# Shaping a minibinder for a lactose/cellobiose PTS IIA subunit

The target is the lactose/cellobiose-specific IIA subunit from Bacillota, part of the phosphotransferase system (PTS) that bacteria use to import sugars.

Target sequence: MEALEQICFEIISNVGGARSSYIEAIDLARKREFEQAQASVKQGEEYFLAGHQAHARLIQKEASKEGVNVSLLLMHAEDQLMSAETFRILADCFMELYQDLEKVG

The site is mostly helical. The target's I23, I26, F87, L90, C93, F94, L97, Y98 and L101 form a largely hydrophobic strip, bordered by the positive charges of R19, R30 and R32.

The starting design is a 73-residue minibinder that lays its first and third helices along this strip.

Starting binder: SRRIIRQMVDALKELVIRRASSKDDDDDDEDIEKPARRLRRLLDELKRSGNPDDVIIAEIFEKMFEEIMNDNN

Folding the sequences together gives this model.
Amino acid sequence: MEALEQICFEIISNVGGARSSYIEAIDLARKREFEQAQASVKQGEEYFLAGHQAHARLIQKEASKEGVNVSLLLMHAEDQLMSAETFRILADCFMELYQDLEKVG
Amino acid sequence: SRRIIRQMVDALKELVIRRASSKDDDDDDEDIEKPARRLRRLLDELKRSGNPDDVIIAEIFEKMFEEIMNDNN
């Protein structure tokens, strides 16, 4: 019972790290520091993978244990995964944009 | 929310493209003004959604929009 809450916080924490890394990558791309921006994206990918793996463990526990309560925390954790994916899309778009600007300039 | 974000990316890309292609003296500010107005409308819509992530995203786009509109010597 307590393990589910801890796994949800693990998801949220790692996804928070991914989101922050992707936002940092956007800032670095804006400053034309593309190598550092790519490193921040890779760091975000590592955080996202950890959060996604924790989510997979949660799904496996829920499937093997009848009566696991769906909670607001679980719904929030899943919303955070979607949020991190949105910021990854933004990071990719802005890195491409500022790289294109560098070529033209 | 994702649809609005994609539209805002498209508008920002159009703004960048029109700015780059207007290196000639002939171009006026109206070529830039259409995507700028579209981006402003989309930013307002994004802020009204009530989603905290959308507010953060709008702030990111506003910073970039301001740089594009102001950085142009």

All structures and outcomes here come from a computer model, and none has been tested in the lab. Each candidate carries one or two swaps in the binder and is compared with the baseline, the best design up to that point.

## The third helix along the hydrophobic strip

The first candidate, M64V, is a far better predicted binder than the starting design. The binder's M64 reaches the target's I26, F94 and Y98. Valine lets go of I26 but keeps both aromatic rings, and the binder's E67 gains a hydrogen bond to Y98. A compact hydrophobic side chain may let the helix settle more comfortably here than a long, flexible one does. M64V enters the baseline.

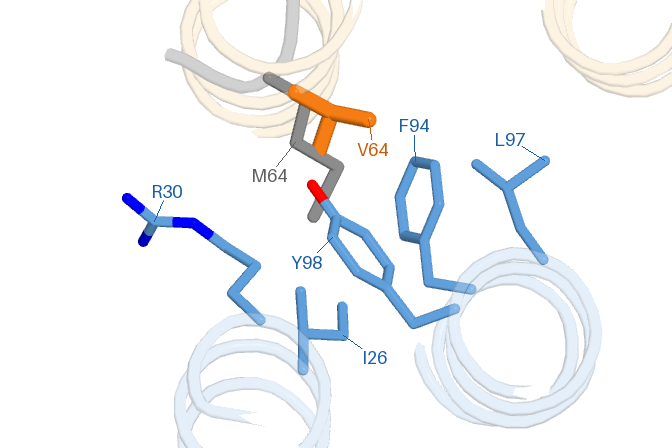
M64V near the target's I26, R30, F94, L97 and Y98, with the old side chain in gray, the new one in orange and target residues in blue. Here and below, any dashes link polar atoms that lie close in one sampled model; the text goes by what most predictions agree on, which may be fewer bonds.

With I56V, predicted affinity is about the same. Both side chains rest against the target's F87, so isoleucine's extra carbon seems to add little. The baseline keeps I56.

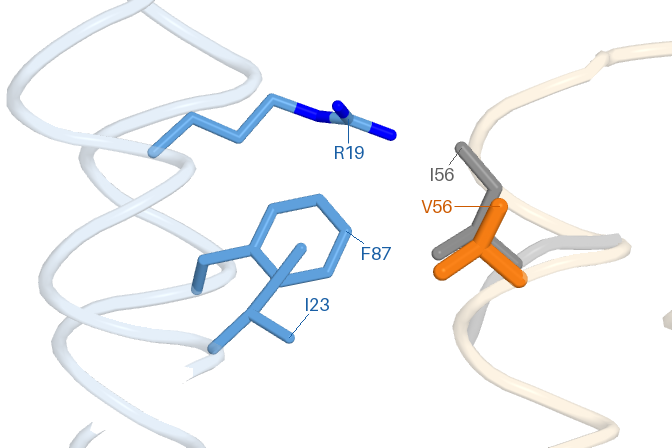
I56V beside the target's R19, I23 and F87.

I56N/E67Q is predicted to bind worse and is dropped. The binder's N56 still meets the target's F87. Q67 hydrogen-bonds to the target's R30 and Y98, but as a neutral amide it cannot keep glutamate's salt bridge with R30. The lost charge pairing is a plausible cause, though the two swaps cannot be separated.

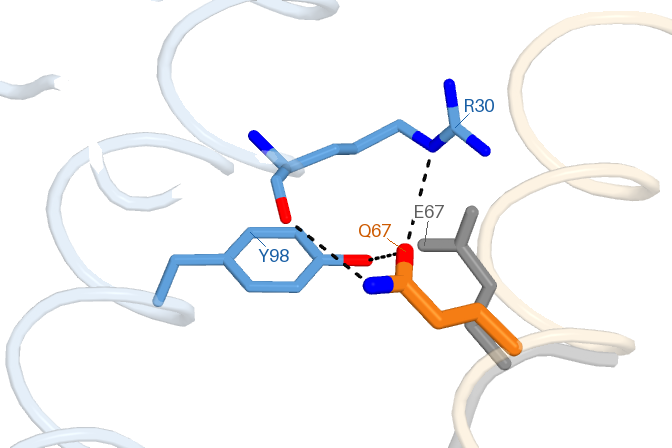
E67Q with the target's R30 and Y98.

## Around the target's F94, Y98 and R30

Predicted affinity is higher for V9L/E67D. On the binder's first helix, V9 touches only the target's C93, while the longer leucine also reaches F94. On the third helix, D67 preserves the salt bridge with R30 and the hydrogen bond to Y98, and now nestles against that tyrosine too. Either swap could be responsible, and both join M64V in the baseline.

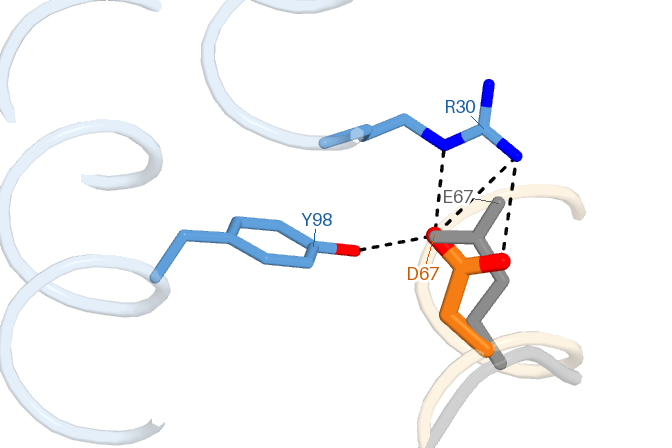
E67D with the target's R30 and Y98.

V64E makes a far poorer predicted binder. The glutamate keeps valine's contacts with the target's F94 and Y98, and adds a salt bridge with R30 and a hydrogen bond to Y98. However, the binder's D67 loses its hold on Y98, and K63 no longer leans on R30. The new bonds probably fail to repay the cost of pushing a charge into a hydrophobic spot and disturbing its neighbors. V64 stays.

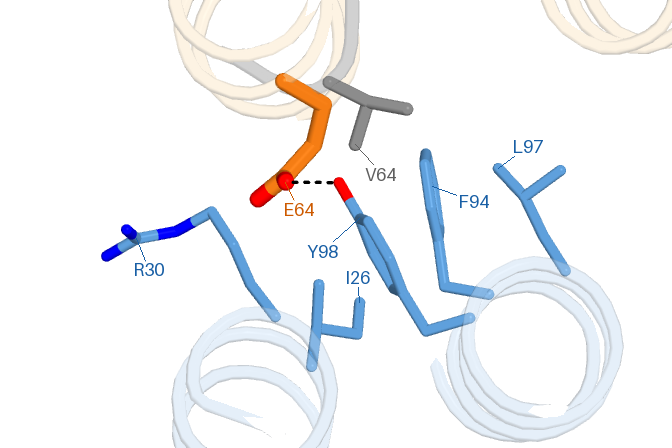
V64E among the target's I26, R30, F94, L97 and Y98.

## The edges near the target's R19 and R30

I56A/N73D leaves predicted affinity roughly unchanged. Even alanine maintains contact with the target's F87. At the binder's tail, N73 only grazes the target's R32, and D73 finds no lasting partner. Neither position appears to bear much load, and neither swap is kept.

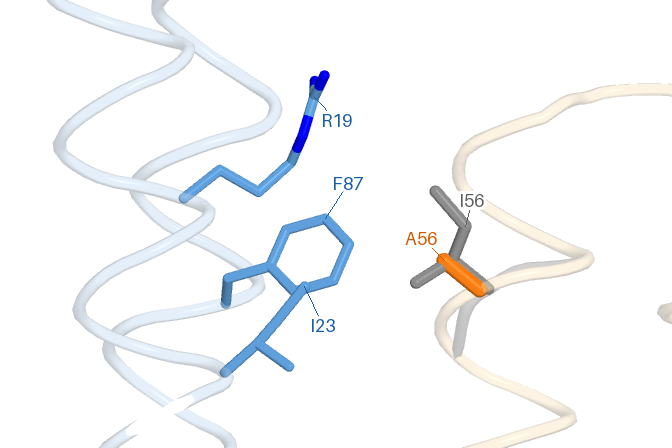
I56A beside the target's R19, I23 and F87.

I56E is also predicted to bind about as well as the baseline. It trades the contact with the target's F87 for a salt bridge with R19. Position 56 apparently lies on a border where either hydrophobic or acidic chemistry will do. This tolerance hints that E67Q was the costlier half of I56N/E67Q, although asparagine is never tried alone. The baseline is unchanged.

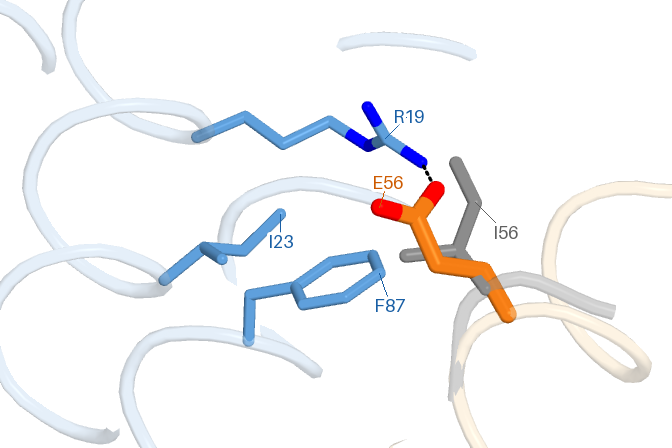
I56E beside the target's R19, I23 and F87.

For K63N, predicted affinity holds level. The binder's lysine lies against the target's R30, putting two positive charges close together. Asparagine keeps the contact and removes the repulsion, yet brings no clear gain, perhaps because water already screens those charges. K63 remains.

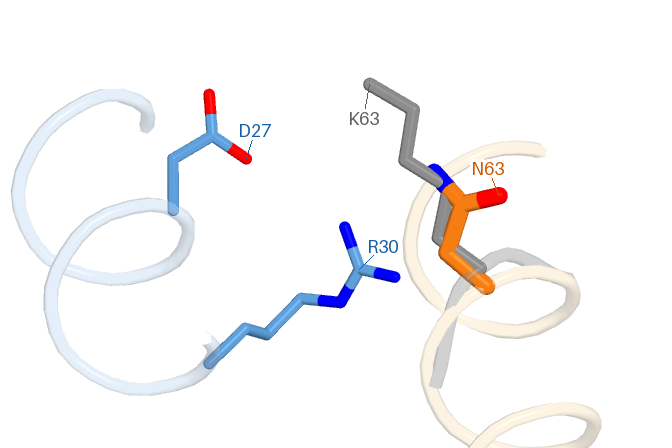
K63N near the target's D27 and R30.

K63P/V64L is predicted to bind far worse and is set aside. P63 still touches the target's R30, and L64 extends beyond F94 and Y98 to L97 and L101, but the binder's D67 comes away from Y98. Proline lacks the backbone hydrogen that a helix needs and may distort this one. Leucine may also be too bulky, as methionine seems to be. Either could explain the drop.

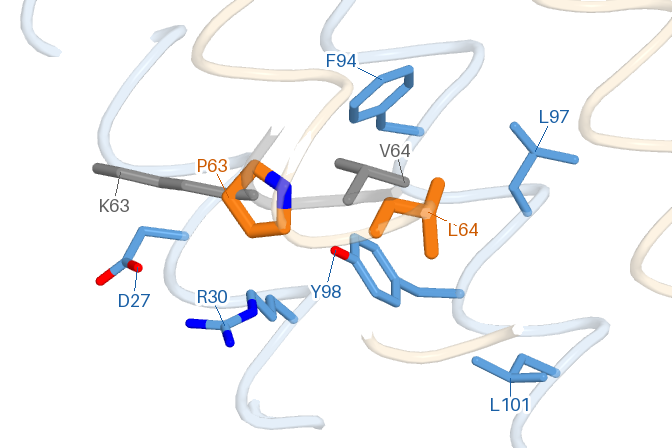
K63P/V64L with the target's D27, R30, F94, L97, Y98 and L101.

## The center of the strip and the binder's tail

F61M is neither a better nor a poorer predicted binder. The binder's phenylalanine touches the target's L90 and F94, while methionine keeps only F94. The ring and its contact with L90 thus look dispensable, though the baseline retains F61 after this comparison.

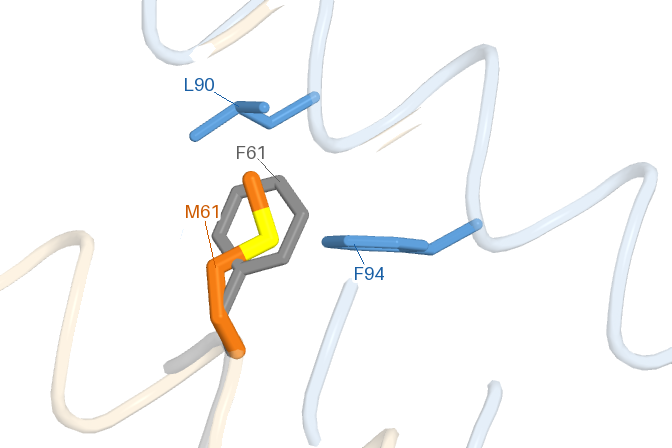
F61M facing the target's L90 and F94.

N73D on its own makes no appreciable difference to predicted affinity. An acid near the target's R32 could in principle form a salt bridge, but D73 merely brushes it, just as asparagine does. The end of the binder may be too mobile to hold such a pairing. The swap is not adopted.

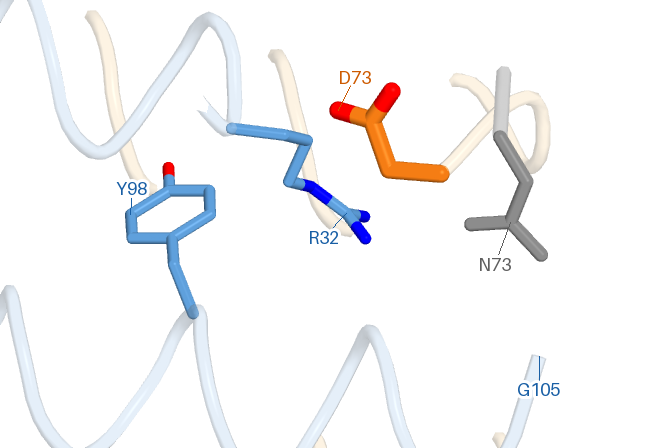
N73D near the target's R32, Y98 and G105.

With L9R, predicted affinity is lower. Arginine still reaches the target's C93 but loses leucine's contact with F94. It also brings a charge to the hydrophobic strip without gaining a salt bridge, which likely adds to the cost. L9 stays.

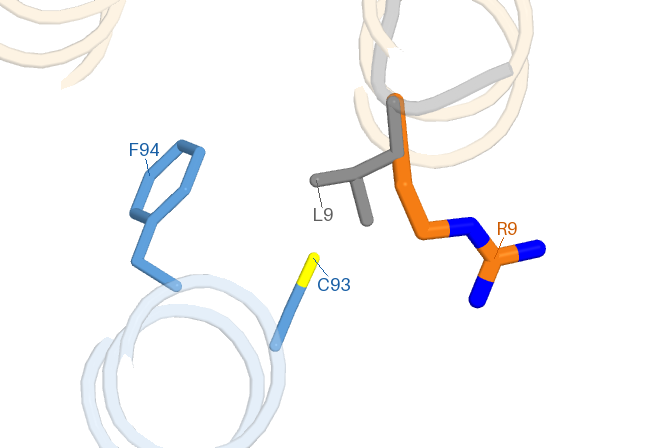
L9R beside the target's C93 and F94.

## From the target's F87 to F94

I60M/D67S is a far poorer predicted binder and is discarded. M60 keeps isoleucine's contacts with the target's I26, F87 and F94 and adds I23, though the binder's L9 slips off F94. S67 gives up both the salt bridge with R30 and the hydrogen bond to Y98, and hardly reaches the tyrosine at all. As with E67Q, losing the acid at 67 accompanies a setback, but methionine may share the blame.

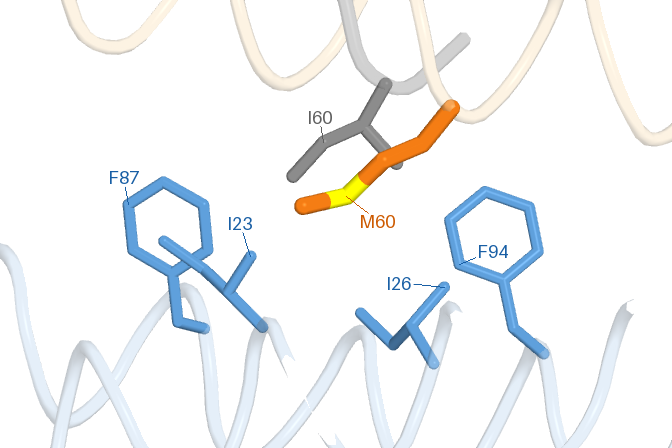
I60M among the target's I23, I26, F87 and F94.

D53T/I57F is predicted to bind about the same as the baseline. T53 stays against the target's F87 but loses aspartate's salt bridge with R19 and hydrogen bond to S83. F57 keeps F87 and L90 and spreads onto T86. A loss and a gain may cancel, or neither may matter much. The baseline keeps D53 and I57.

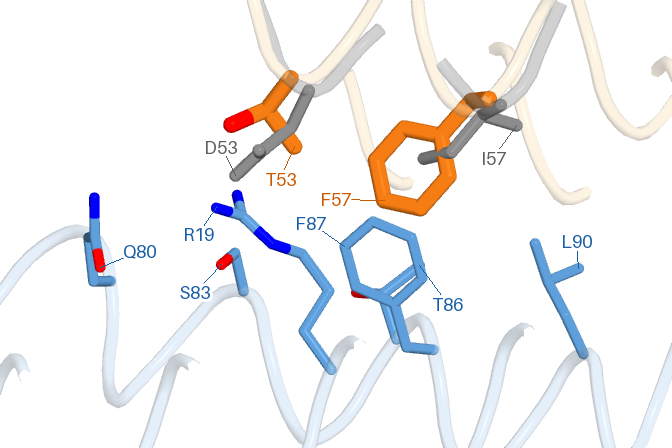
D53T/I57F with the target's R19, Q80, S83, T86, F87 and L90.

I60S is predicted to bind worse. Isoleucine spans the target's I26, F87 and F94, whereas the small, polar serine makes only glancing contact with F94. The binder's L9 loses F94 too, as it does in I60M/D67S. Isoleucine seems both to cover this hydrophobic patch and to help hold the neighboring packing in place, and it stays.

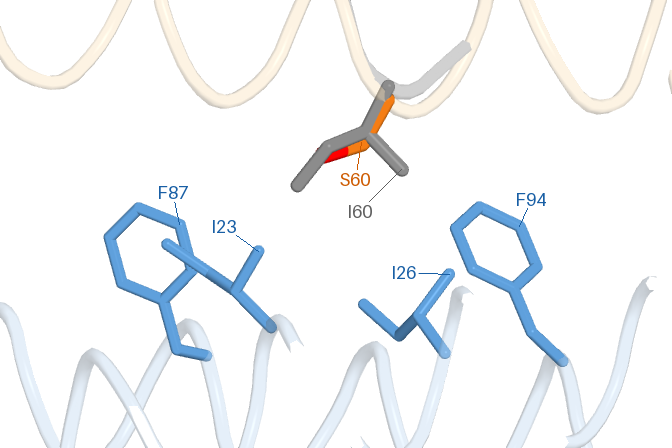
I60S among the target's I23, I26, F87 and F94.

F61S is a better predicted binder. Serine gives up the target's L90 and scarcely touches F94, and the binder's I60 loses F87. Meanwhile the first helix gains contacts: the binder's R2 hydrogen-bonds to the target's T86, V16 meets L97, and A20 meets V104. Removing a bulky side chain may let that helix seat better, which the still sizable methionine would not fully allow. Some of these gains also appear in candidates that do not improve, so the contacts explain the result only in part. F61S joins the baseline.

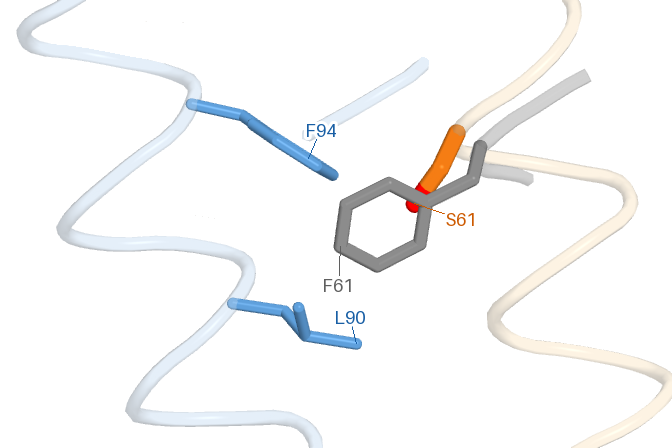
F61S facing the target's L90 and F94.

## The assembled interface

The best design overall carries V9L/F61S/M64V/E67D. It is predicted to bind far better than the starting design, and its interface is modelled with confidence.

Final binder: SRRIIRQMLDALKELVIRRASSKDDDDDDEDIEKPARRLRRLLDELKRSGNPDDVIIAEISEKVFEDIMNDNN

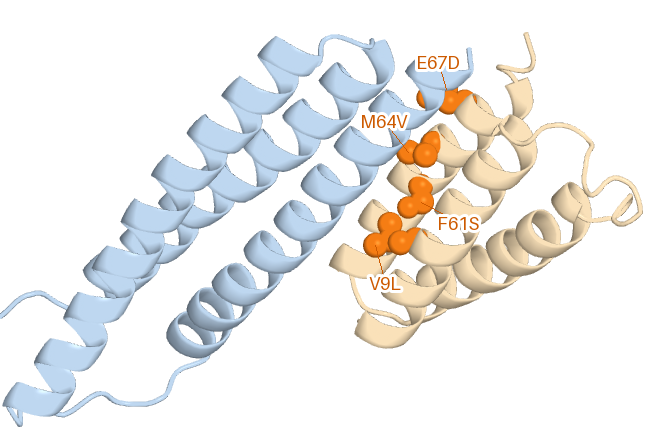
The whole final complex, with the target in pale blue, the binder in pale orange and the side chains that differ from the start as orange spheres.

## What this target wants from a binder

The predictions favor well-sized hydrophobic side chains around the target's F94. The clearest case is the binder's position 64, where compact valine sits against F94, L97 and Y98. Isoleucine at 60 covers I23, I26 and F94 in the final model, and leucine at 9 spans C93 and F94. Position 61 does best with small serine, even though it then hardly touches the target.

At the rim, the predictions favor an acid at the binder's position 67, pairing with the target's R30 and hydrogen-bonding to Y98, although every swap there comes with a second one. The binder's D53 and D71 also pair with the target's R19 and R32, but D53 can be replaced alongside I57F, and D71 is untested. Positions 56 and 73 are forgiving, and 63 accepts asparagine.

The predictions argue against a charge at 9 or 64, serine at 60 and a long side chain at 64. Less certainly, they also disfavor proline at 63 and a neutral residue at 67. On this surface, a snug fit appears to count for more than extra contacts.